Designing a minibinder for ribonuclease P protein component 2

The starting design is a 92-residue minibinder that rests its first and fourth helices against ribonuclease P protein component 2 from Archaeoglobales. Every structure and binding effect described here, however plausible, is computed rather than measured.

Target sequence: MKGLPPSLRRRYRYIAFEVISECKLNGSKLFEVFKETMLSLFGEMKPLGLELKYFDGRRGILRCYREALKDVKFGLNLVSNVENSRVVVVILGVGGTIKSCLRKFIGR

Starting binder sequence: QILKRYSRKRRERLVNAVMNNILFMAEIDLKEGLISKEEFEIIKKLVKVVKKLGGDIDDKIAEEIRKQLDKLEKLKISLGMKLNIEAFKEML

Backbone model:
Amino acid sequence: MKGLPPSLRRRYRYIAFEVISECKLNGSKLFEVFKETMLSLFGEMKPLGLELKYFDGRRGILRCYREALKDVKFGLNLVSNVENSRVVVVILGVGGTIKSCLRKFIGR
Amino acid sequence: QILKRYSRKRRERLVNAVMNNILFMAEIDLKEGLISKEEFEIIKKLVKVVKKLGGDIDDKIAEEIRKQLDKLEKLKISLGMKLNIEAFKEML
């Protein structure tokens, strides 16, 4: 698949987000909750392309397919608990690349 | 309206999740001095009323909730609170 021209490859979007929580969060556990939330809303058969590309304990970048962006943003707003702690995910913005998201929303 | 896609039970869960997030953000905004206790109690009351609906939000009720959310957006609230209000408005 990597040898395909850009017009035939799936395109990604990168969601920059901040977490507000009662406790310090582990990125693996946060991503598990993201996946569980999306599974509950959309089922196993909907390809979302999820990958947690960056998380520093407060801010992160979540990858998804371009076609899934609206659904993934909706699901993120429904996350309310991680590891028995209240959590709010605040979507900071969307970019076409990880570098763009880091520069615009994370300060890197 | 995104809510119309879902069963009544799923709609209730979705609304409750967003209302819980709004309440949590309001608690933080109160503690940080962004809103008064009186303003916090208004938000808390709205959250209670919306949760009582159990996901049964027709167009008339949605319009009334939207009017209340517009009033909340005029308060000195955090960005996180504003974004959660916007997310709920998109569901309605």

On binder helix 1, Leu14 and Ala17 meet the target helix carrying Phe74 and Leu78, and Asn21 hydrogen-bonds to the backbone of target Asn77 and Val79. Further along, binder Phe24 and Met25 cover target Val88, while Glu27 forms a salt bridge with target Arg86. Helix 4 and the binder's N-terminal loop add contacts around target Phe74. Each design below is built on the current lead, initially this one, and compared with it.

1. What does F24Q do in helix 1? It is predicted to weaken binding greatly. Phe24 lies across target Ser21, Glu22 and Arg86 through Val88, whereas the glutamine design cannot be placed reliably. A smaller, polar side chain probably cannot replace the ring's broad nonpolar surface.

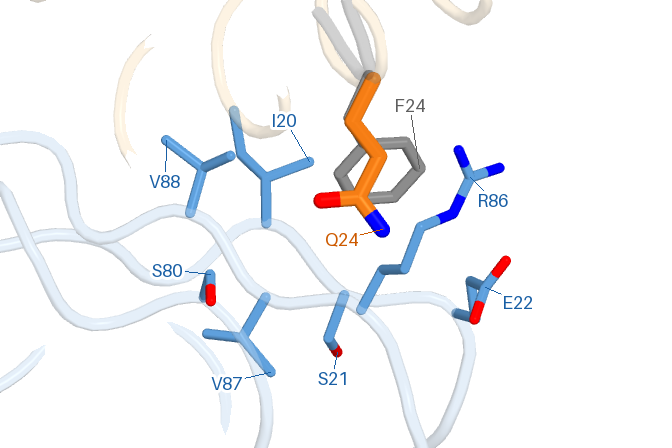
F24Q laid onto the earlier pose near target Glu22, Arg86 and Val88, with the old side chain gray, the new one orange and target residues blue. Here and below, any dashes link polar atoms that lie close in one sampled model; the text goes by what most predictions agree on, which may be fewer bonds.

2. How does R10M, also in helix 1, fare? This replacement is predicted to be beneficial and gives a new lead. Arg10 grazes target Ser40 and Leu41, and methionine only brushes Ser40. Shedding a charge beside a nonpolar residue may help, but such faint contacts do not explain the gain.

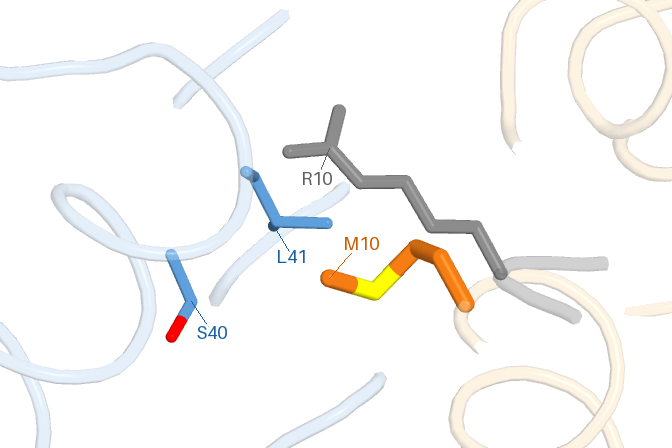
R10M beside target Ser40 and Leu41.

3. What happens when Y6R and E27D come together? The pair is expected to hurt badly. In the lead, loop residue Tyr6 rests against target Leu41 and hydrogen-bonds to its backbone, while Glu27 pairs with target Arg86. The new design has no dependable binding position. Either the lost ring or the shorter acid could be responsible.

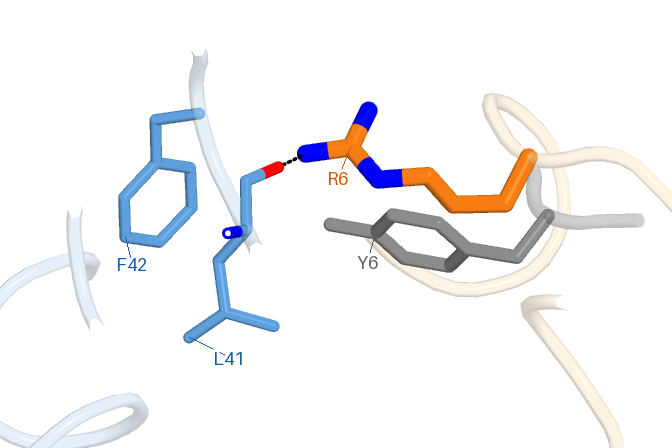
Y6R near target Leu41 and Phe42.

4. Does I2V in the N-terminal loop matter? It is predicted to be neutral. Ile2 touches target Phe74, but the shorter valine makes no lasting contact, and binder Leu79 also leaves target Val90. Both contacts appear dispensable.

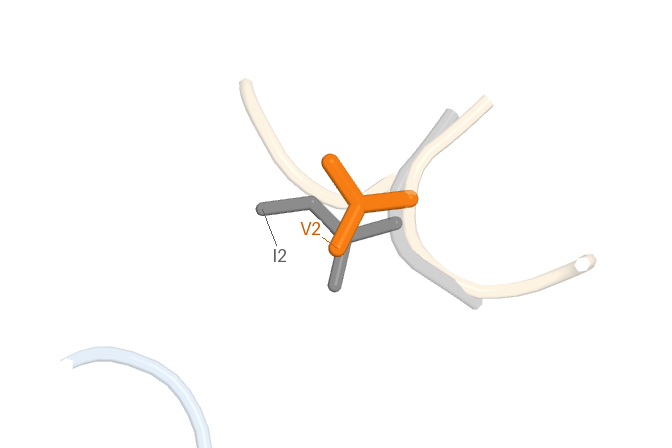
I2V, with the old binder laid onto the new pose and no target residue close enough to draw.

5. What comes of A17Q in helix 1? It is predicted to strengthen binding greatly, and this design becomes the lead. Ala17 only skims target Leu78 and Ser80, whereas glutamine settles against Leu78, probably filling space that alanine leaves open. The binder also repositions: its Tyr6 trades the bond to target Leu41 for one to Asp71 and meets Phe42 and Phe74. Binder Ile2 leaves target Phe74, and Asn21 loses its bond to target Val79.

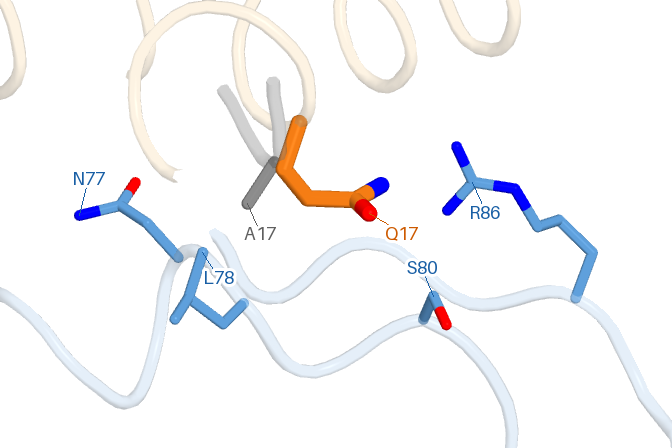
A17Q near target Asn77, Leu78 and Ser80, with the old binder laid onto the new pose.

6. And if R5I is combined with Q17S? The predicted effect is strongly deleterious. Isoleucine in the loop gives up Arg5's salt bridge to target Asp71. Ser17 still touches target Leu78 and gains hydrogen bonds to the backbone of Asn77 and Leu78, but binder Leu14 and Val18 lose hold of Asn77. The new bonds apparently do not compensate, though neither replacement can be blamed alone.

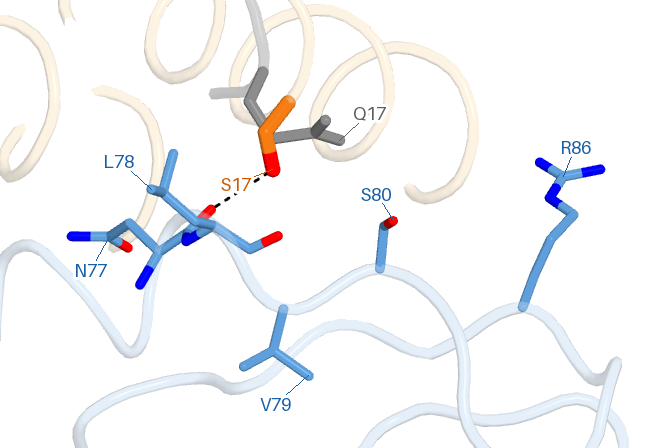
Q17S near target Asn77, Leu78 and Val79.

7. How do Q17Y and N20Q perform together in helix 1? They are predicted to weaken binding sharply. The lead has Gln17 against target Leu78 and the backbone of Asn20 hydrogen-bonded to target Arg86, but this design finds no convincing fit. Both side chains grow, so either might crowd the interface.

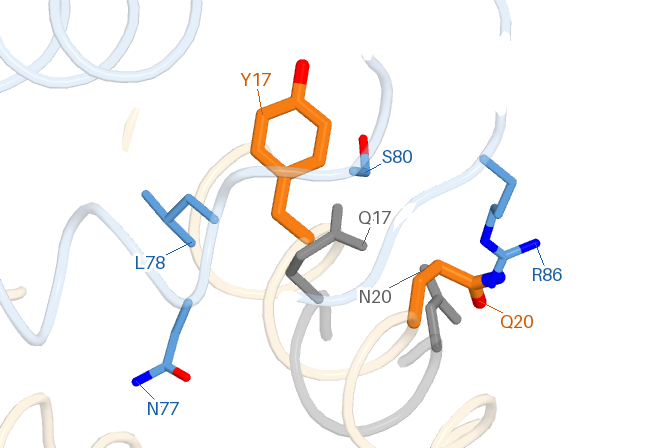
Q17Y and N20Q near target Leu78, Ser80 and Arg86.

8. What about L14F in helix 1 with L83A in helix 4? Together they are predicted to be neutral, and the lead stays. Phe14 meets the same target residues as leucine: Phe74, Asn77 and Leu78. Ala83 only grazes target Val90 and Ile91, where leucine sat against Val90. Both sites may tolerate a change in size, or the effects may cancel.

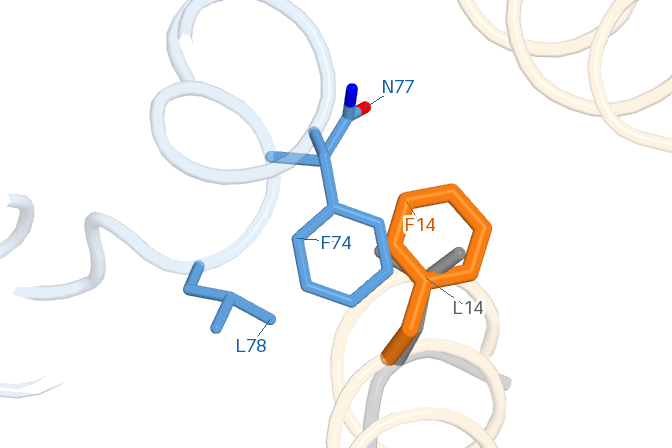
L14F beside target Phe74, Asn77 and Leu78.

9. What is the effect of F24Y? It is expected to hurt considerably. Tyrosine keeps phenylalanine's contacts with target Arg86 and Val88, and binder Met25 gains one with target Ile20, so the contacts do not explain the loss. The added hydroxyl may be poorly accommodated, which would fit the result for polar glutamine here.

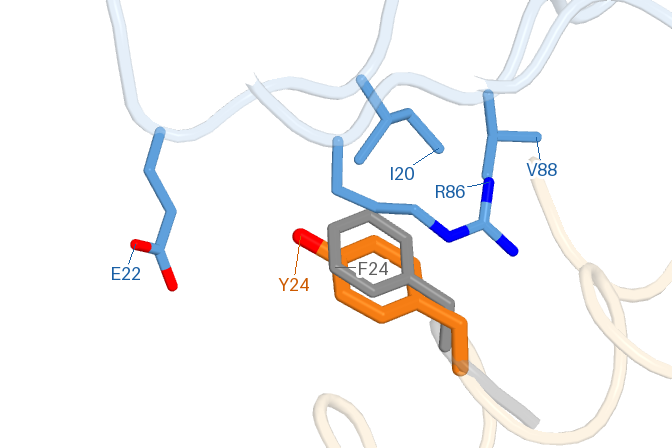
F24Y among target Ile20, Glu22, Arg86 and Val88.

10. Where does pairing I2H with D29F take the design? The pair is expected to help, and both replacements enter the current lead. Ile2 only brushes target Lys70, and neither His2 nor either residue at helix 1 position 29 holds a target contact. The effect therefore seems indirect and cannot be assigned to one replacement. As the binder resettles, Tyr6 leaves target Phe42, Asp71 and Phe74 to bond with the Leu41 backbone again. Binder Leu14 also reaches Leu41, and Gln17 gains a hydrogen bond to the backbone of target Leu78.

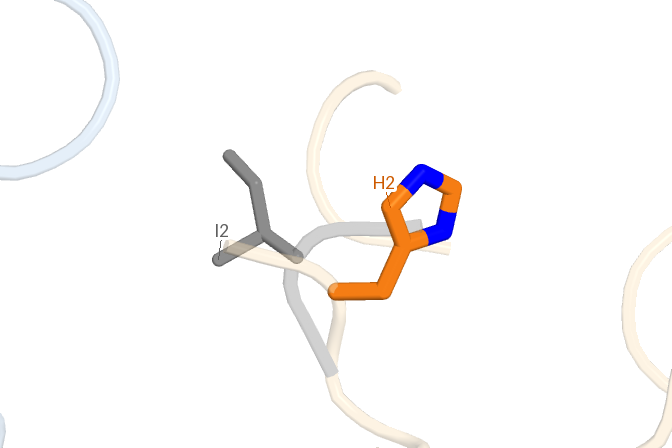
I2H, with the old binder laid onto the new pose and no target residue within drawing range.

11. What does A87V do in helix 4? It is predicted to be highly deleterious. Ala87 fits against target Lys73, while valine meets Ile91 instead, and its branched side chain may be what pushes the binder out of position. Binder Leu3 loses target Phe74, Tyr6 and Leu14 lose target Leu41, and Arg5 approaches the like-charged target Lys70.

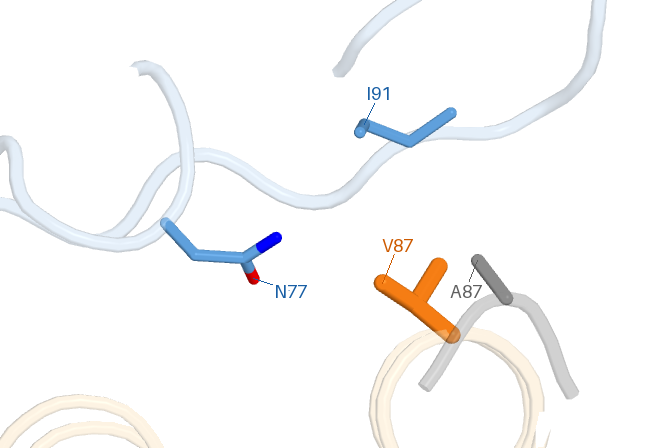
A87V near target Asn77 and Ile91, with the old binder laid onto the new pose.

12. Does L83M change the picture? Predicted binding is essentially unchanged. Methionine keeps leucine's contact with target Ile91 and extends to Gly93. Binder Glu90 gains a salt bridge to target Lys73, while Val18 loses target Leu78. This site seems to accept a different nonpolar shape without rewarding it.

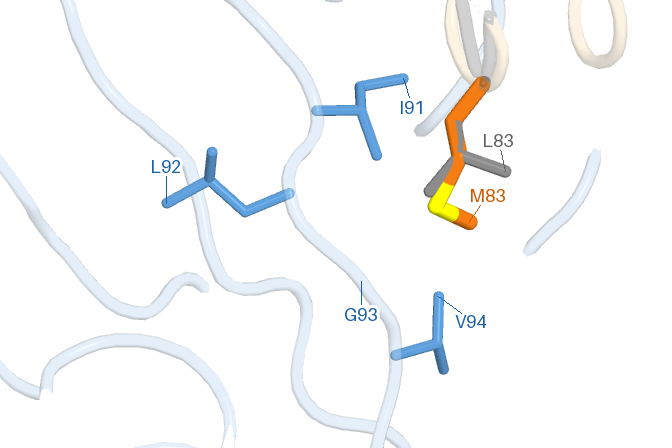
L83M beside target Ile91, Leu92 and Gly93.

13. How does E90Y in helix 4 turn out? A large weakening of binding is predicted. Glu90 lies against target Lys70, where a negative charge plausibly suits, but tyrosine scarcely reaches it. The binder moves, breaking the contacts of its Tyr6 and Leu14 with target Leu41 and the bond from Gln17 to target Leu78. Binder Arg5 pairs with target Asp71 but also nears the positive Lys46.

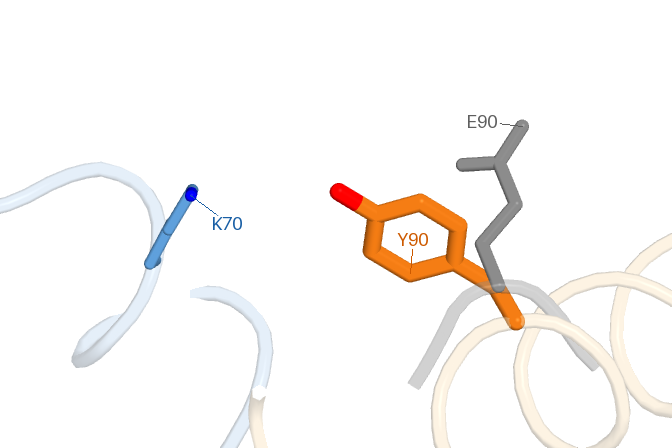
E90Y near target Lys70, with the old binder laid onto the new pose.

14. What follows from Q17L? This replacement is predicted to be neutral, so glutamine stays. Leucine still covers target Leu78 but cannot make glutamine's hydrogen bond to its backbone. Binder Met81 gains target Val88, and Val18 loses Leu78. A medium-sized side chain against Leu78 may matter more here than the hydrogen bond.

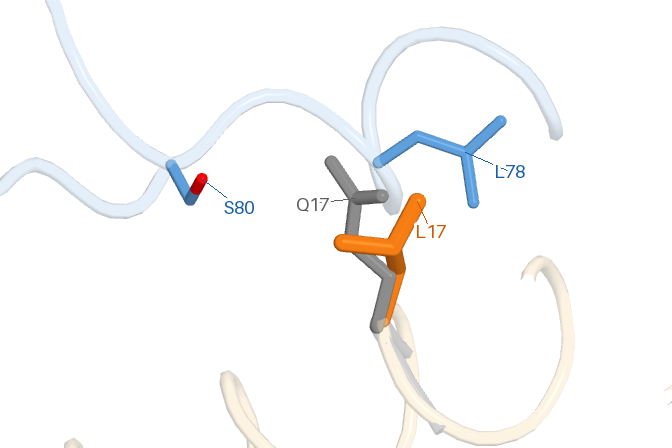
Q17L beside target Leu78 and Ser80.

15. And L83H? It is expected neither to help nor to hurt. Histidine retains the contact with target Ile91, touches Leu92 and hydrogen-bonds to its backbone, while binder Met81 reaches target Val88. The new bond may only repay the cost of taking a polar ring out of water.

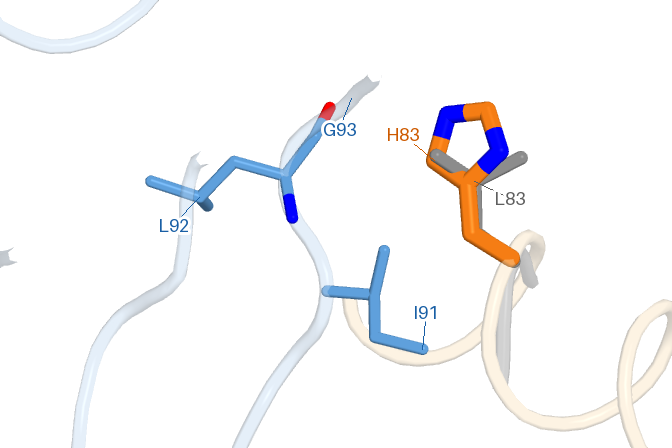
L83H beside target Ile91, Leu92 and Gly93.

16. What does L3F do in the N-terminal loop? It is predicted to weaken binding substantially. Leu3 nestles against target Phe74, but phenylalanine finds no stable partner, perhaps because it does not fit the same space. The binder moves much as it does with E90Y, losing contacts with target Leu41 and the Leu78 backbone.

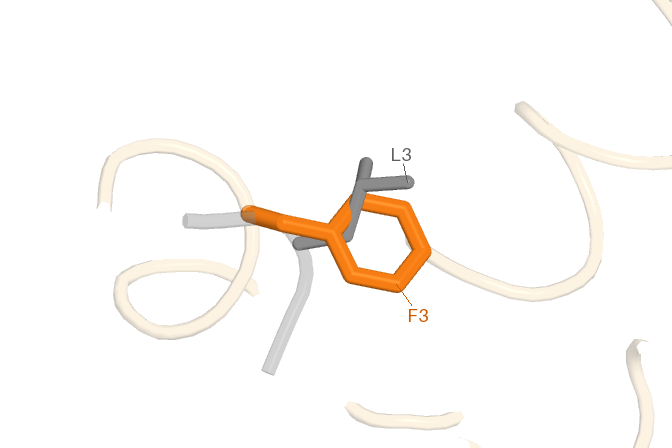
L3F, with the old binder laid onto the new pose and no target residue near enough to show.

17. How does Y6F fare alongside N84L? The combination is predicted to be very deleterious. Without its hydroxyl, Phe6 loses the hydrogen bond to target Leu41. In helix 4, Asn84 bonds to target Asn77 and the backbone of Val89 and Ile91, whereas leucine keeps no contact. Losing that network is a plausible main cause, but the two replacements are not tested separately.

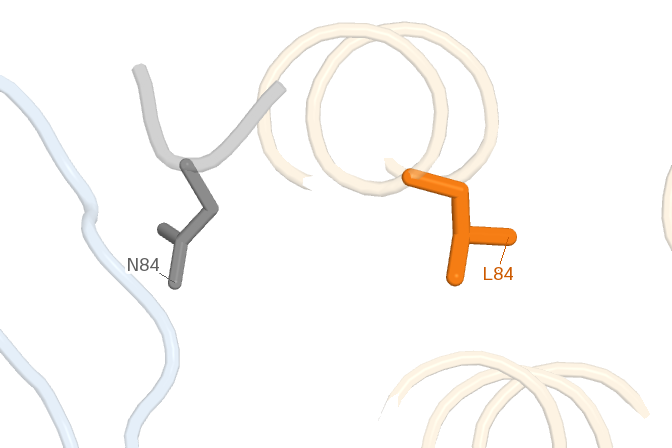
N84L, with the old binder laid onto the new pose and no target residue close enough to draw.

18. What happens with L3K and F88R? They are expected to hurt severely. Leu3 in the loop and Phe88 in helix 4 both press against target Phe74, and with lysine and arginine the binder has no reliable placement. Positive charges probably suit this aromatic patch beside target Lys70 and Lys73 poorly, though their separate effects are unknown.

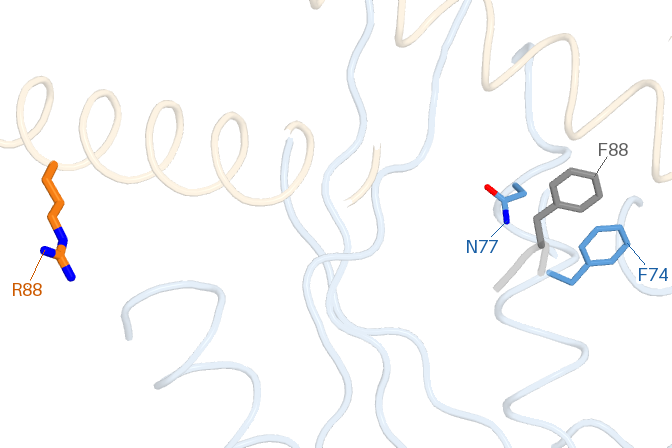
F88R laid onto the earlier pose near target Phe74 and Asn77.

The best design overall is design 10, which carries I2H, R10M, A17Q and D29F. It is predicted to bind far more strongly than the start, and its interface is modelled with confidence.

Final binder sequence: QHLKRYSRKMRERLVNQVMNNILFMAEIFLKEGLISKEEFEIIKKLVKVVKKLGGDIDDKIAEEIRKQLDKLEKLKISLGMKLNIEAFKEML

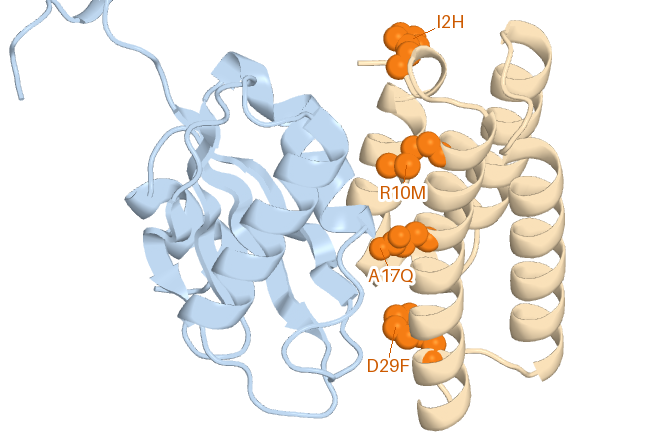
The final complex, with the target pale blue, the binder pale orange and side chains that differ from the start as orange spheres.

For this target, the predictions favor nonpolar cover over three patches. Target Phe74 takes binder Leu3, Phe88 and Met91. Target Leu78 takes binder Leu14, Val18 and a medium-sized side chain at position 17, either glutamine or leucine. Target Val88 takes binder Met25 and Phe24, where even tyrosine is a poor substitute.

Between these patches, the favored design uses binder Asn21 and Asn84 to hydrogen-bond with target Asn77 and the nearby backbone, and Tyr6 to bond with target Leu41, although none of these is tested alone. The predictions also prefer a small residue at binder position 87, glutamate at 90 beside target Lys70, and methionine over arginine at 10. Position 83 is permissive, and extra contacts there bring no predicted gain. They argue against polar groups at binder position 24, added bulk at 3 or 87, an aromatic ring at 90, and a pair of positive charges facing target Phe74.